The target was a bacterial DUF5659 domain-containing protein, with this sequence: MERAKEFTTSDLYLTSAISILLKIKPDFIVKNNRTLFVFQVSNDLYQAMSDFNSGVAINAYDFSQMIKRMRSEMITRRDMKNNNGRH

The starting nanobody, numbered sequentially along its chain, was: QVQLVESGGGLVQVGGSLRLSCVVSGSISGSSFLGWYRQAPGKRREMVADIFSSGFALYAGSVKGRFTISRDNAKKTSYLQMNNVKPEDTGVYYCRLFDDSVYWGQGTQVTVSS

All structures and binding effects described here were computed, and it would take experiments to confirm them.

The first design made two changes to the nanobody, F52M and S54F, and its predicted affinity was lower. In the binder's CDR2 loop, Phe52 had rested against the target's Asp62, Gln65 and Met66, while Ser54 had touched target Tyr61 and hydrogen-bonded to Asp62. Phenylalanine at position 54 could not supply that bond, but the variant could not be placed reliably on the target, so the cause remained uncertain.

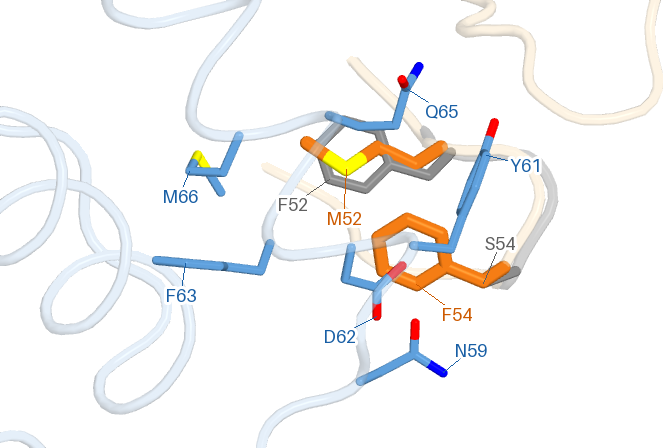
F52M and S54F are overlaid on the earlier pose near target Tyr61, Asp62, Gln65 and Met66, with old side chains gray, new ones orange and target residues blue. Dashes in these pictures mark polar contacts in a single prediction; the text counts only contacts that most of the models share.

With G30L and F33Y in CDR1, the nanobody was predicted to bind worse than the start. The backbone of Gly30 had hydrogen-bonded to target Tyr61, and Phe33 had leaned on target Gln65. No dependable model emerged to show what the larger residues did, and the starting sequence was kept.

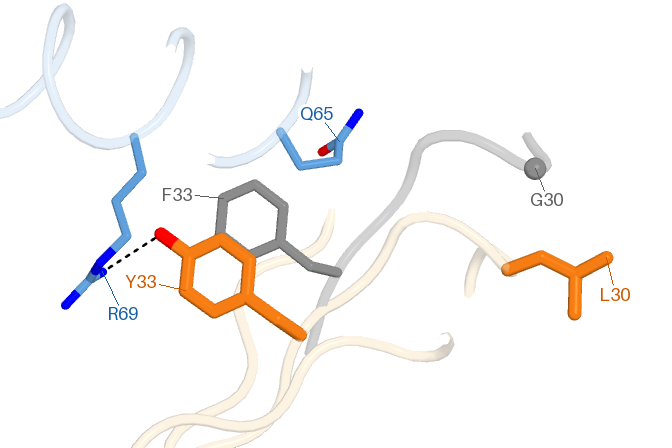
G30L and F33Y are shown with target Gln65 and Arg69.

The next design paired F33W with F52L, and predicted affinity was higher. Trp33 lay against target Met66 and Arg69 instead of Gln65, while Leu52 kept target Asp62 and Gln65 and exchanged Met66 for Tyr61. The broad indole plausibly suited the long methionine and arginine side chains, although neither change was tested alone.

Elsewhere, binder Ser31 traded a backbone bond to target Gln65 for a hydrogen bond to Tyr61, and binder Leu58 lost target Lys25. The binder's Phe98 reached target Arg69, and its Asp100 formed a salt bridge with target Lys68. This design became the parent sequence, the basis for further changes and comparisons.

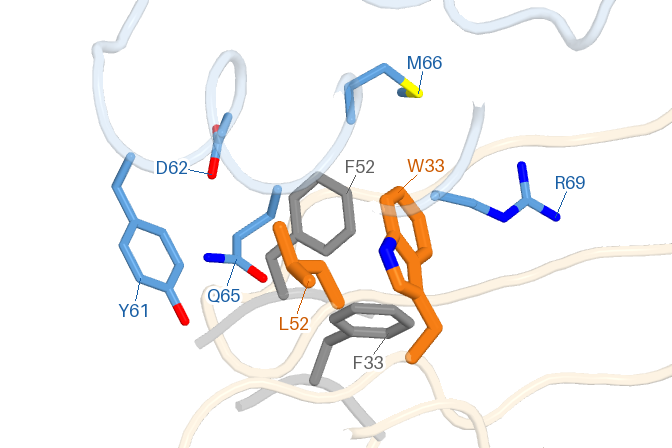
F33W and F52L appear beside target Tyr61, Asp62, Gln65, Met66 and Arg69.

W33N together with A57D was expected to hurt badly. It removed the ring that had covered target Met66 and Arg69, and put a charge where Ala57 had only grazed target Lys23. Losing the ring seemed the likelier cause, but there was no trustworthy pose to support that reading.

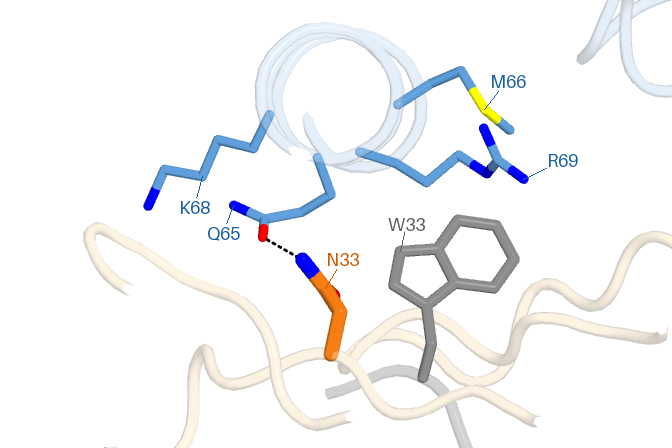
W33N is shown near target Gln65, Met66, Lys68 and Arg69.

For the single change S32N, the predicted effect was positive. Neither serine nor asparagine at this CDR1 position made a lasting contact with the target, so the contacts did not explain the gain. Asn32 joined Trp33 and Leu52 in the parent sequence.

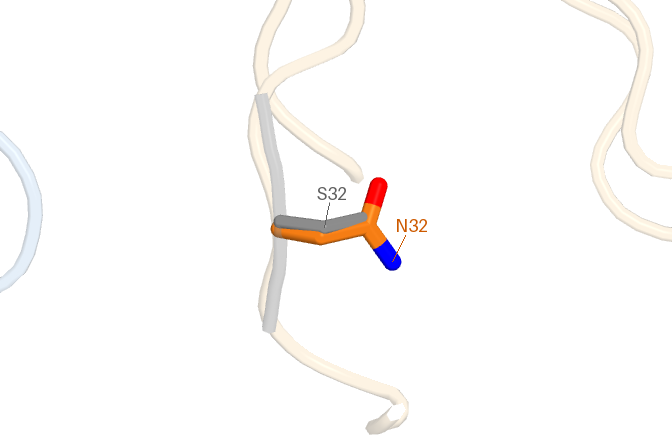
S32N is shown with no target residue close enough to draw.

A design carrying S31L and F56Y was predicted to bind far worse. Leu31 gave up the serine's hydrogen bond to target Tyr61 and found no stable replacement. In CDR2, Phe56 had nestled among target Ile20, Lys23, Asp62 and Met66. Tyrosine there lost Lys23 but bonded to the backbone of target Ser19, which apparently did not make up for the losses.

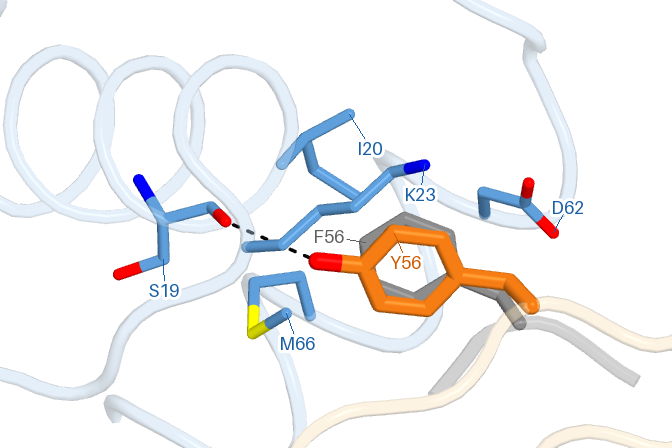
F56Y sits among target Ser19, Ile20, Lys23, Asp62 and Met66.

Combining G30S with L58Y gave much lower predicted affinity. Position 30 lost only a glancing contact with target Tyr61. Leu58, however, had fitted against target Lys23, Ile24 and Met66, whereas Tyr58 met Arg69 in a shifted pose, and binder Asp100 lost its salt bridge to target Lys68. The rigid ring may have been too bulky for the leucine's place.

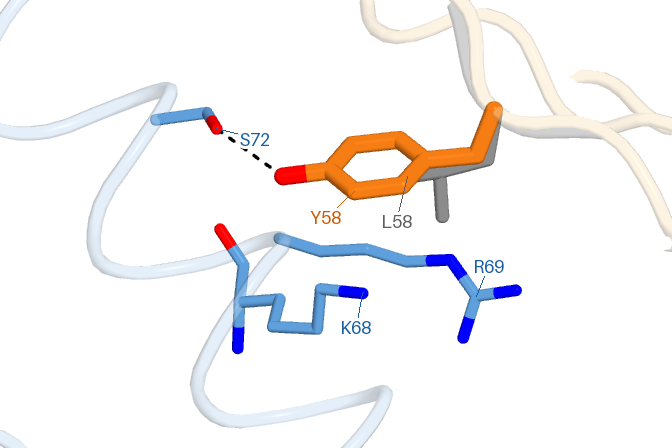
L58Y is shown near target Lys68, Arg69 and Ser72, with the old binder laid onto the new pose.

L52R, made alone, had a strongly negative predicted effect. Leucine had supplied a compact nonpolar surface against target Tyr61, Asp62 and Gln65, and the arginine variant had no convincing placement. Despite the nearby acid, a long charged side chain was probably hard to accommodate there.

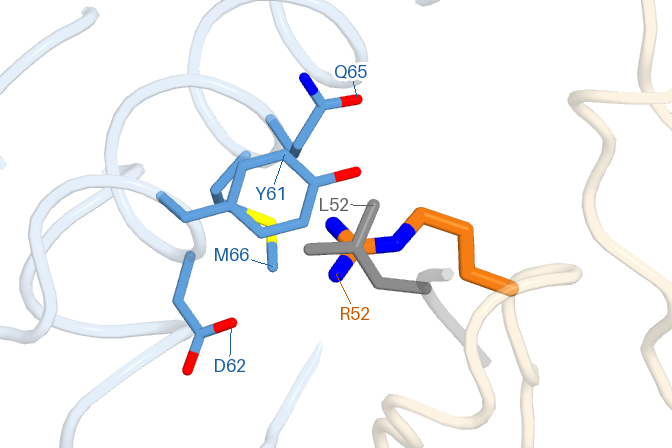
L52R appears with target Tyr61, Asp62, Gln65 and Met66.

Next came S31K with R96Y, and predicted affinity was far lower. In CDR3, Arg96 had sat near the like charge of target Arg69, and Tyr96 instead touched that residue and hydrogen-bonded to it. Binder Tyr37 also gained a bond to target Glu73. Against these apparent gains, Lys31 touched target Tyr61 without the serine's hydrogen bond, a possible but unproven source of the decline.

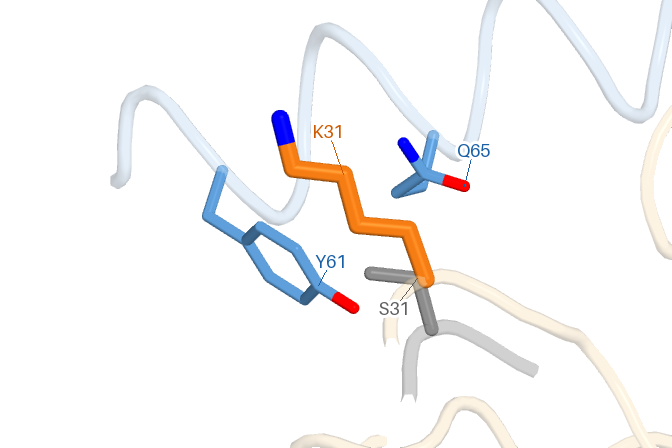
S31K is drawn beside target Tyr61 and Gln65.

Y59T and R96G left predicted affinity about the same. Binder position 59 went from brushing target Lys23 and Ile24 to brushing only Lys23, and Gly96 removed the like charge beside target Arg69. Meanwhile, the binder's Asp50 and Phe98 lost packing against target Arg69 and Ser72, respectively, and its Lys64 lost a bond to the backbone of target Leu22. Relief and losses may have cancelled, and the parent sequence stayed.

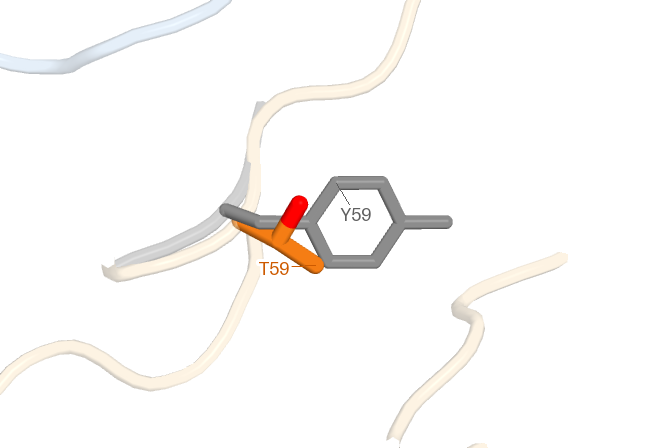
Y59T is shown without target residues, as none lies close enough.

The pair S54R and F56Y was expected to hurt considerably. Arg54 replaced the serine's hydrogen bond to target Asp62 with a salt bridge, and Tyr56 kept the old ring contacts while bonding to the backbone of target Ser19. Binder Trp33 and Tyr37 gained bonds to target Gln65 and Glu73, respectively, although binder Leu52 lost target Asp62. These mostly favorable-looking contacts did not account for the result.

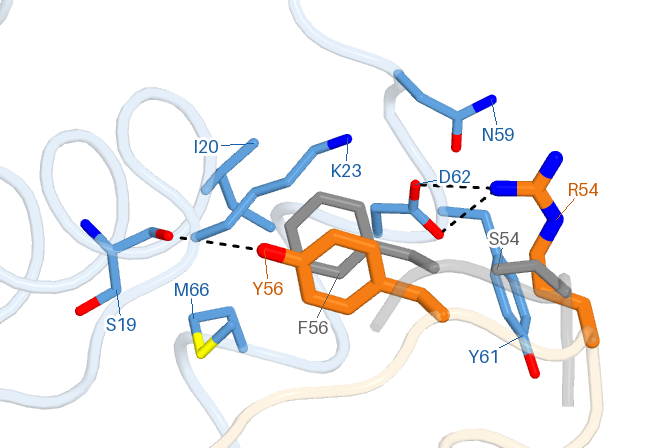
S54R and F56Y are shown with target residues including Ser19, Lys23, Tyr61 and Asp62.

With L58M and F98D, the nanobody was predicted to bind better. Met58 retained target Lys23, Ile24 and Met66 and added Lys25, while binder Tyr59 formed a backbone-to-backbone hydrogen bond with target Lys23. Flexible methionine may have followed this target loop more closely.

In CDR3, Phe98 had contacted target Lys68, Arg69 and Ser72, whereas Asp98 scarcely reached Arg69, and binder Asp50 lost its packing against that arginine. A negative charge might nevertheless have suited this basic patch. The two contributions could not be separated, and both changes entered the parent sequence.

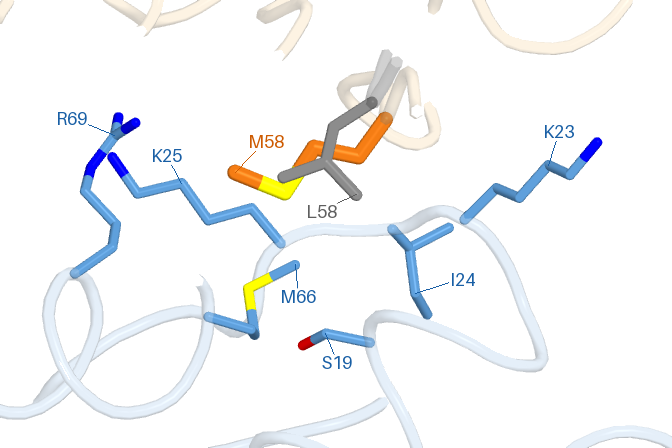
L58M appears near target Lys23, Ile24, Lys25 and Met66.

For L52I with Y59E, the predicted effect was large and negative. Ile52 kept target Asp62 and Gln65 but lost Tyr61, as did neighboring binder Ser53, which had hydrogen-bonded to it. Glu59 no longer made the backbone bond to target Lys23. Contacts were thus lost in two separate places, and either could have mattered.

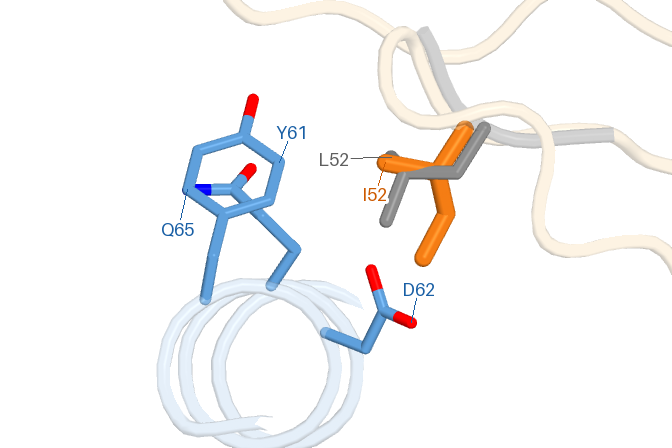
L52I is drawn against target Tyr61, Asp62 and Gln65.

S31L and L52F together made predicted affinity much lower. Leu31 touched target Tyr61 but lacked the serine's hydrogen bond, and Phe52 held Tyr61 and Gln65 while losing Asp62. Binder Ser53 also lost its bond to target Tyr61, and binder Asp100 its salt bridge to target Lys68. Extra hydrophobic bulk seemed a poor substitute for these polar links.

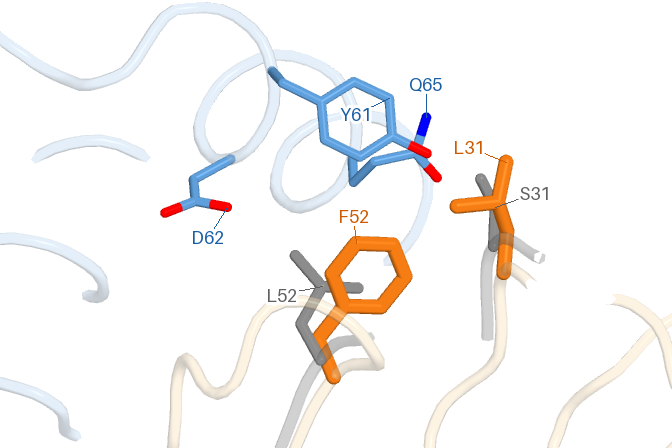
S31L and L52F are shown alongside target Tyr61, Asp62 and Gln65.

A design with G30L and A57W was predicted to bind about as well as the parent sequence. Leu30 lost a marginal contact with target Tyr61. Trp57 lay against target Lys23 more fully than alanine had, but binder Tyr59 lost its backbone bond to that lysine. The trade appeared even, and neither change was kept.

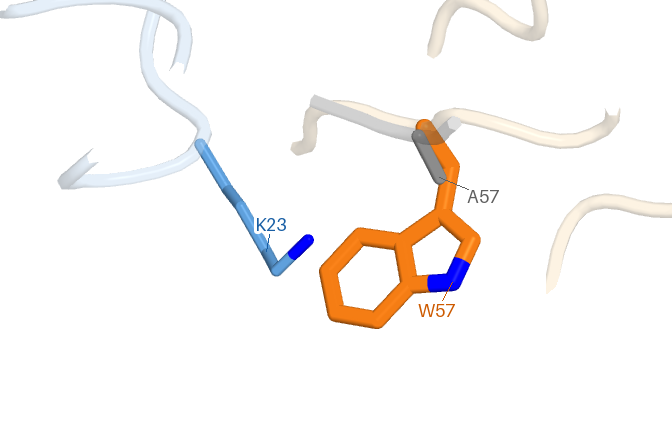
A57W is shown next to target Lys23.

D98N alone was essentially neutral for predicted affinity. Asn98 lost the aspartate's faint contact with target Arg69, while binder Tyr59 gained a backbone bond with target Lys25. This suggested that a negative charge at position 98 was not essential, though Asp98 remained in the parent sequence.

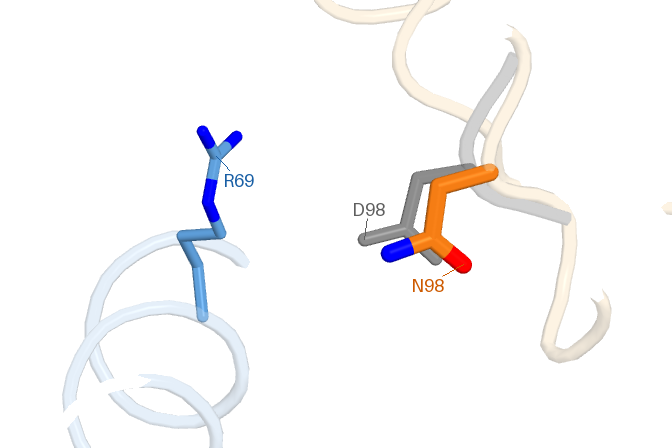
D98N appears beside target Arg69.

On its own, S54Y was expected to hurt a great deal. Tyr54 still touched target Tyr61 but lost the hydrogen bond to Asp62. The disturbance spread along CDR2, as Leu52 lost both of those target residues and Ser53 lost its bond to Tyr61. A small hydroxyl side chain probably let this loop sit close, consistent with the earlier designs containing phenylalanine or arginine here.

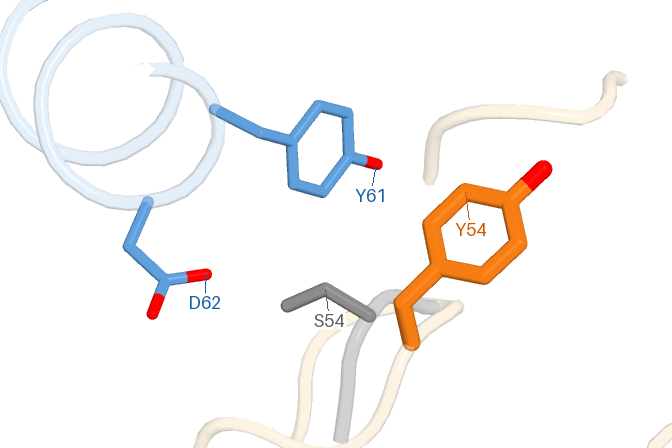
S54Y is drawn with target Tyr61 and Asp62.

When L52I was combined with D100E, predicted affinity was lower. Isoleucine, which branches nearer the backbone than leucine, again failed to reach target Tyr61. Glu100 kept the aspartate's charge but lost its salt bridge to target Lys68. Both changes looked conservative, yet each removed a contact, suggesting that shape and length mattered.

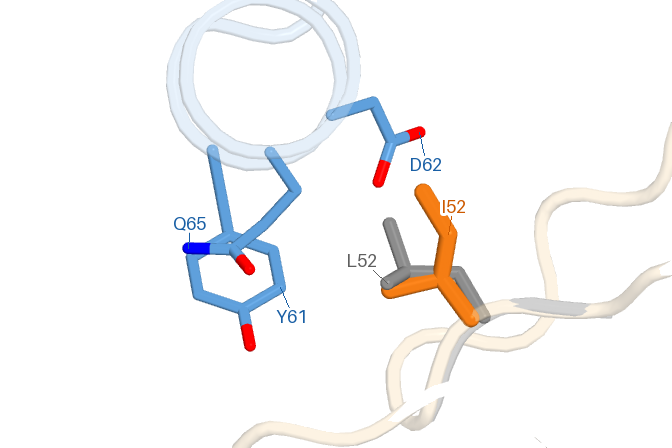
L52I is shown near target Tyr61, Asp62 and Gln65.

The design with S31A and W33S was predicted to bind much worse. Ala31 bonded through its backbone to target Lys68 in place of the serine's bond to Tyr61, and Ser33 lost target Met66 and hardly met Arg69. Binder Asp50, Met58 and Asp98 gained contacts with target Arg69, Met70 and Ser72, respectively. However, binder Leu52 left target Tyr61, and binder Met58 and Tyr59 lost their hold on target Lys23, perhaps because the tryptophan had steadied the whole interface.

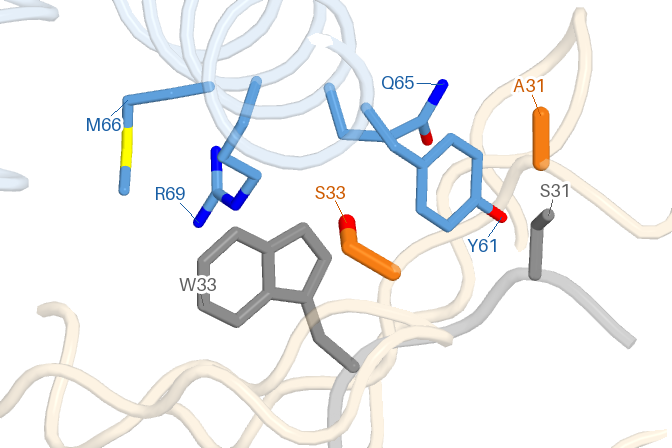
S31A and W33S appear with target Tyr61, Gln65, Met66 and Arg69.

The best design overall carried S32N, F33W, F52L, L58M and F98D. Its predicted affinity was far higher than that of the start, and its interface was modelled with moderate confidence. Its sequence was: QVQLVESGGGLVQVGGSLRLSCVVSGSISGSNWLGWYRQAPGKRREMVADILSSGFAMYAGSVKGRFTISRDNAKKTSYLQMNNVKPEDTGVYYCRLDDDSVYWGQGTQVTVSS

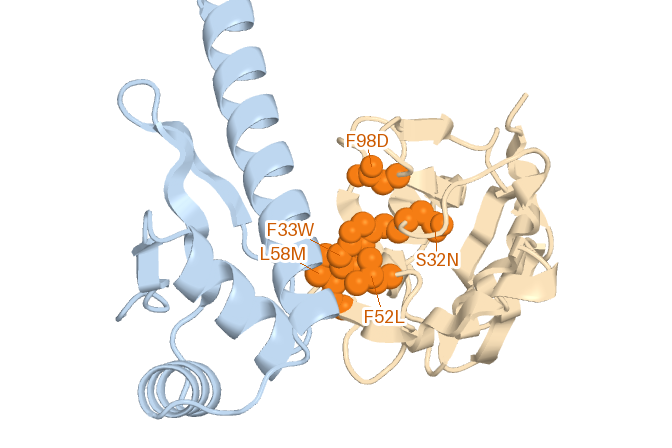
The whole final complex is shown with the target pale blue, the binder pale orange and the side chains that differ from the start as orange spheres.

Taken together, the predictions favored a binder whose CDR2 carried most of the interface. They favored leucine at position 52 against the target helix bearing Tyr61, Asp62 and Gln65, phenylalanine at 56 among target Ile20, Lys23 and Met66, and a flexible nonpolar chain at 58 along the target loop from Lys23 to Lys25. In CDR1, they favored a large tryptophan at 33 over target Met66 and Arg69, and asparagine at 32 for reasons the contacts did not reveal.

Around this core, the preferred side chains were small and polar. Binder Ser31 and Ser53 hydrogen-bonded to target Tyr61, and binder Ser54 to target Asp62. The binder's Asp50 and Asp100 formed salt bridges with the target's Arg69 and Lys68, respectively.

The clearest things to avoid, each tested alone, were arginine at binder position 52 and tyrosine at 54. Paired changes also argued, less directly, against shrinking Trp33, replacing Ser31, putting isoleucine at 52, or putting tyrosine at 56 or 58. Several designs gained hydrogen bonds and still had lower predicted affinity, so the predictions favored preserving the close fit around the target's Tyr61, Asp62 and Met66 over simply adding contacts.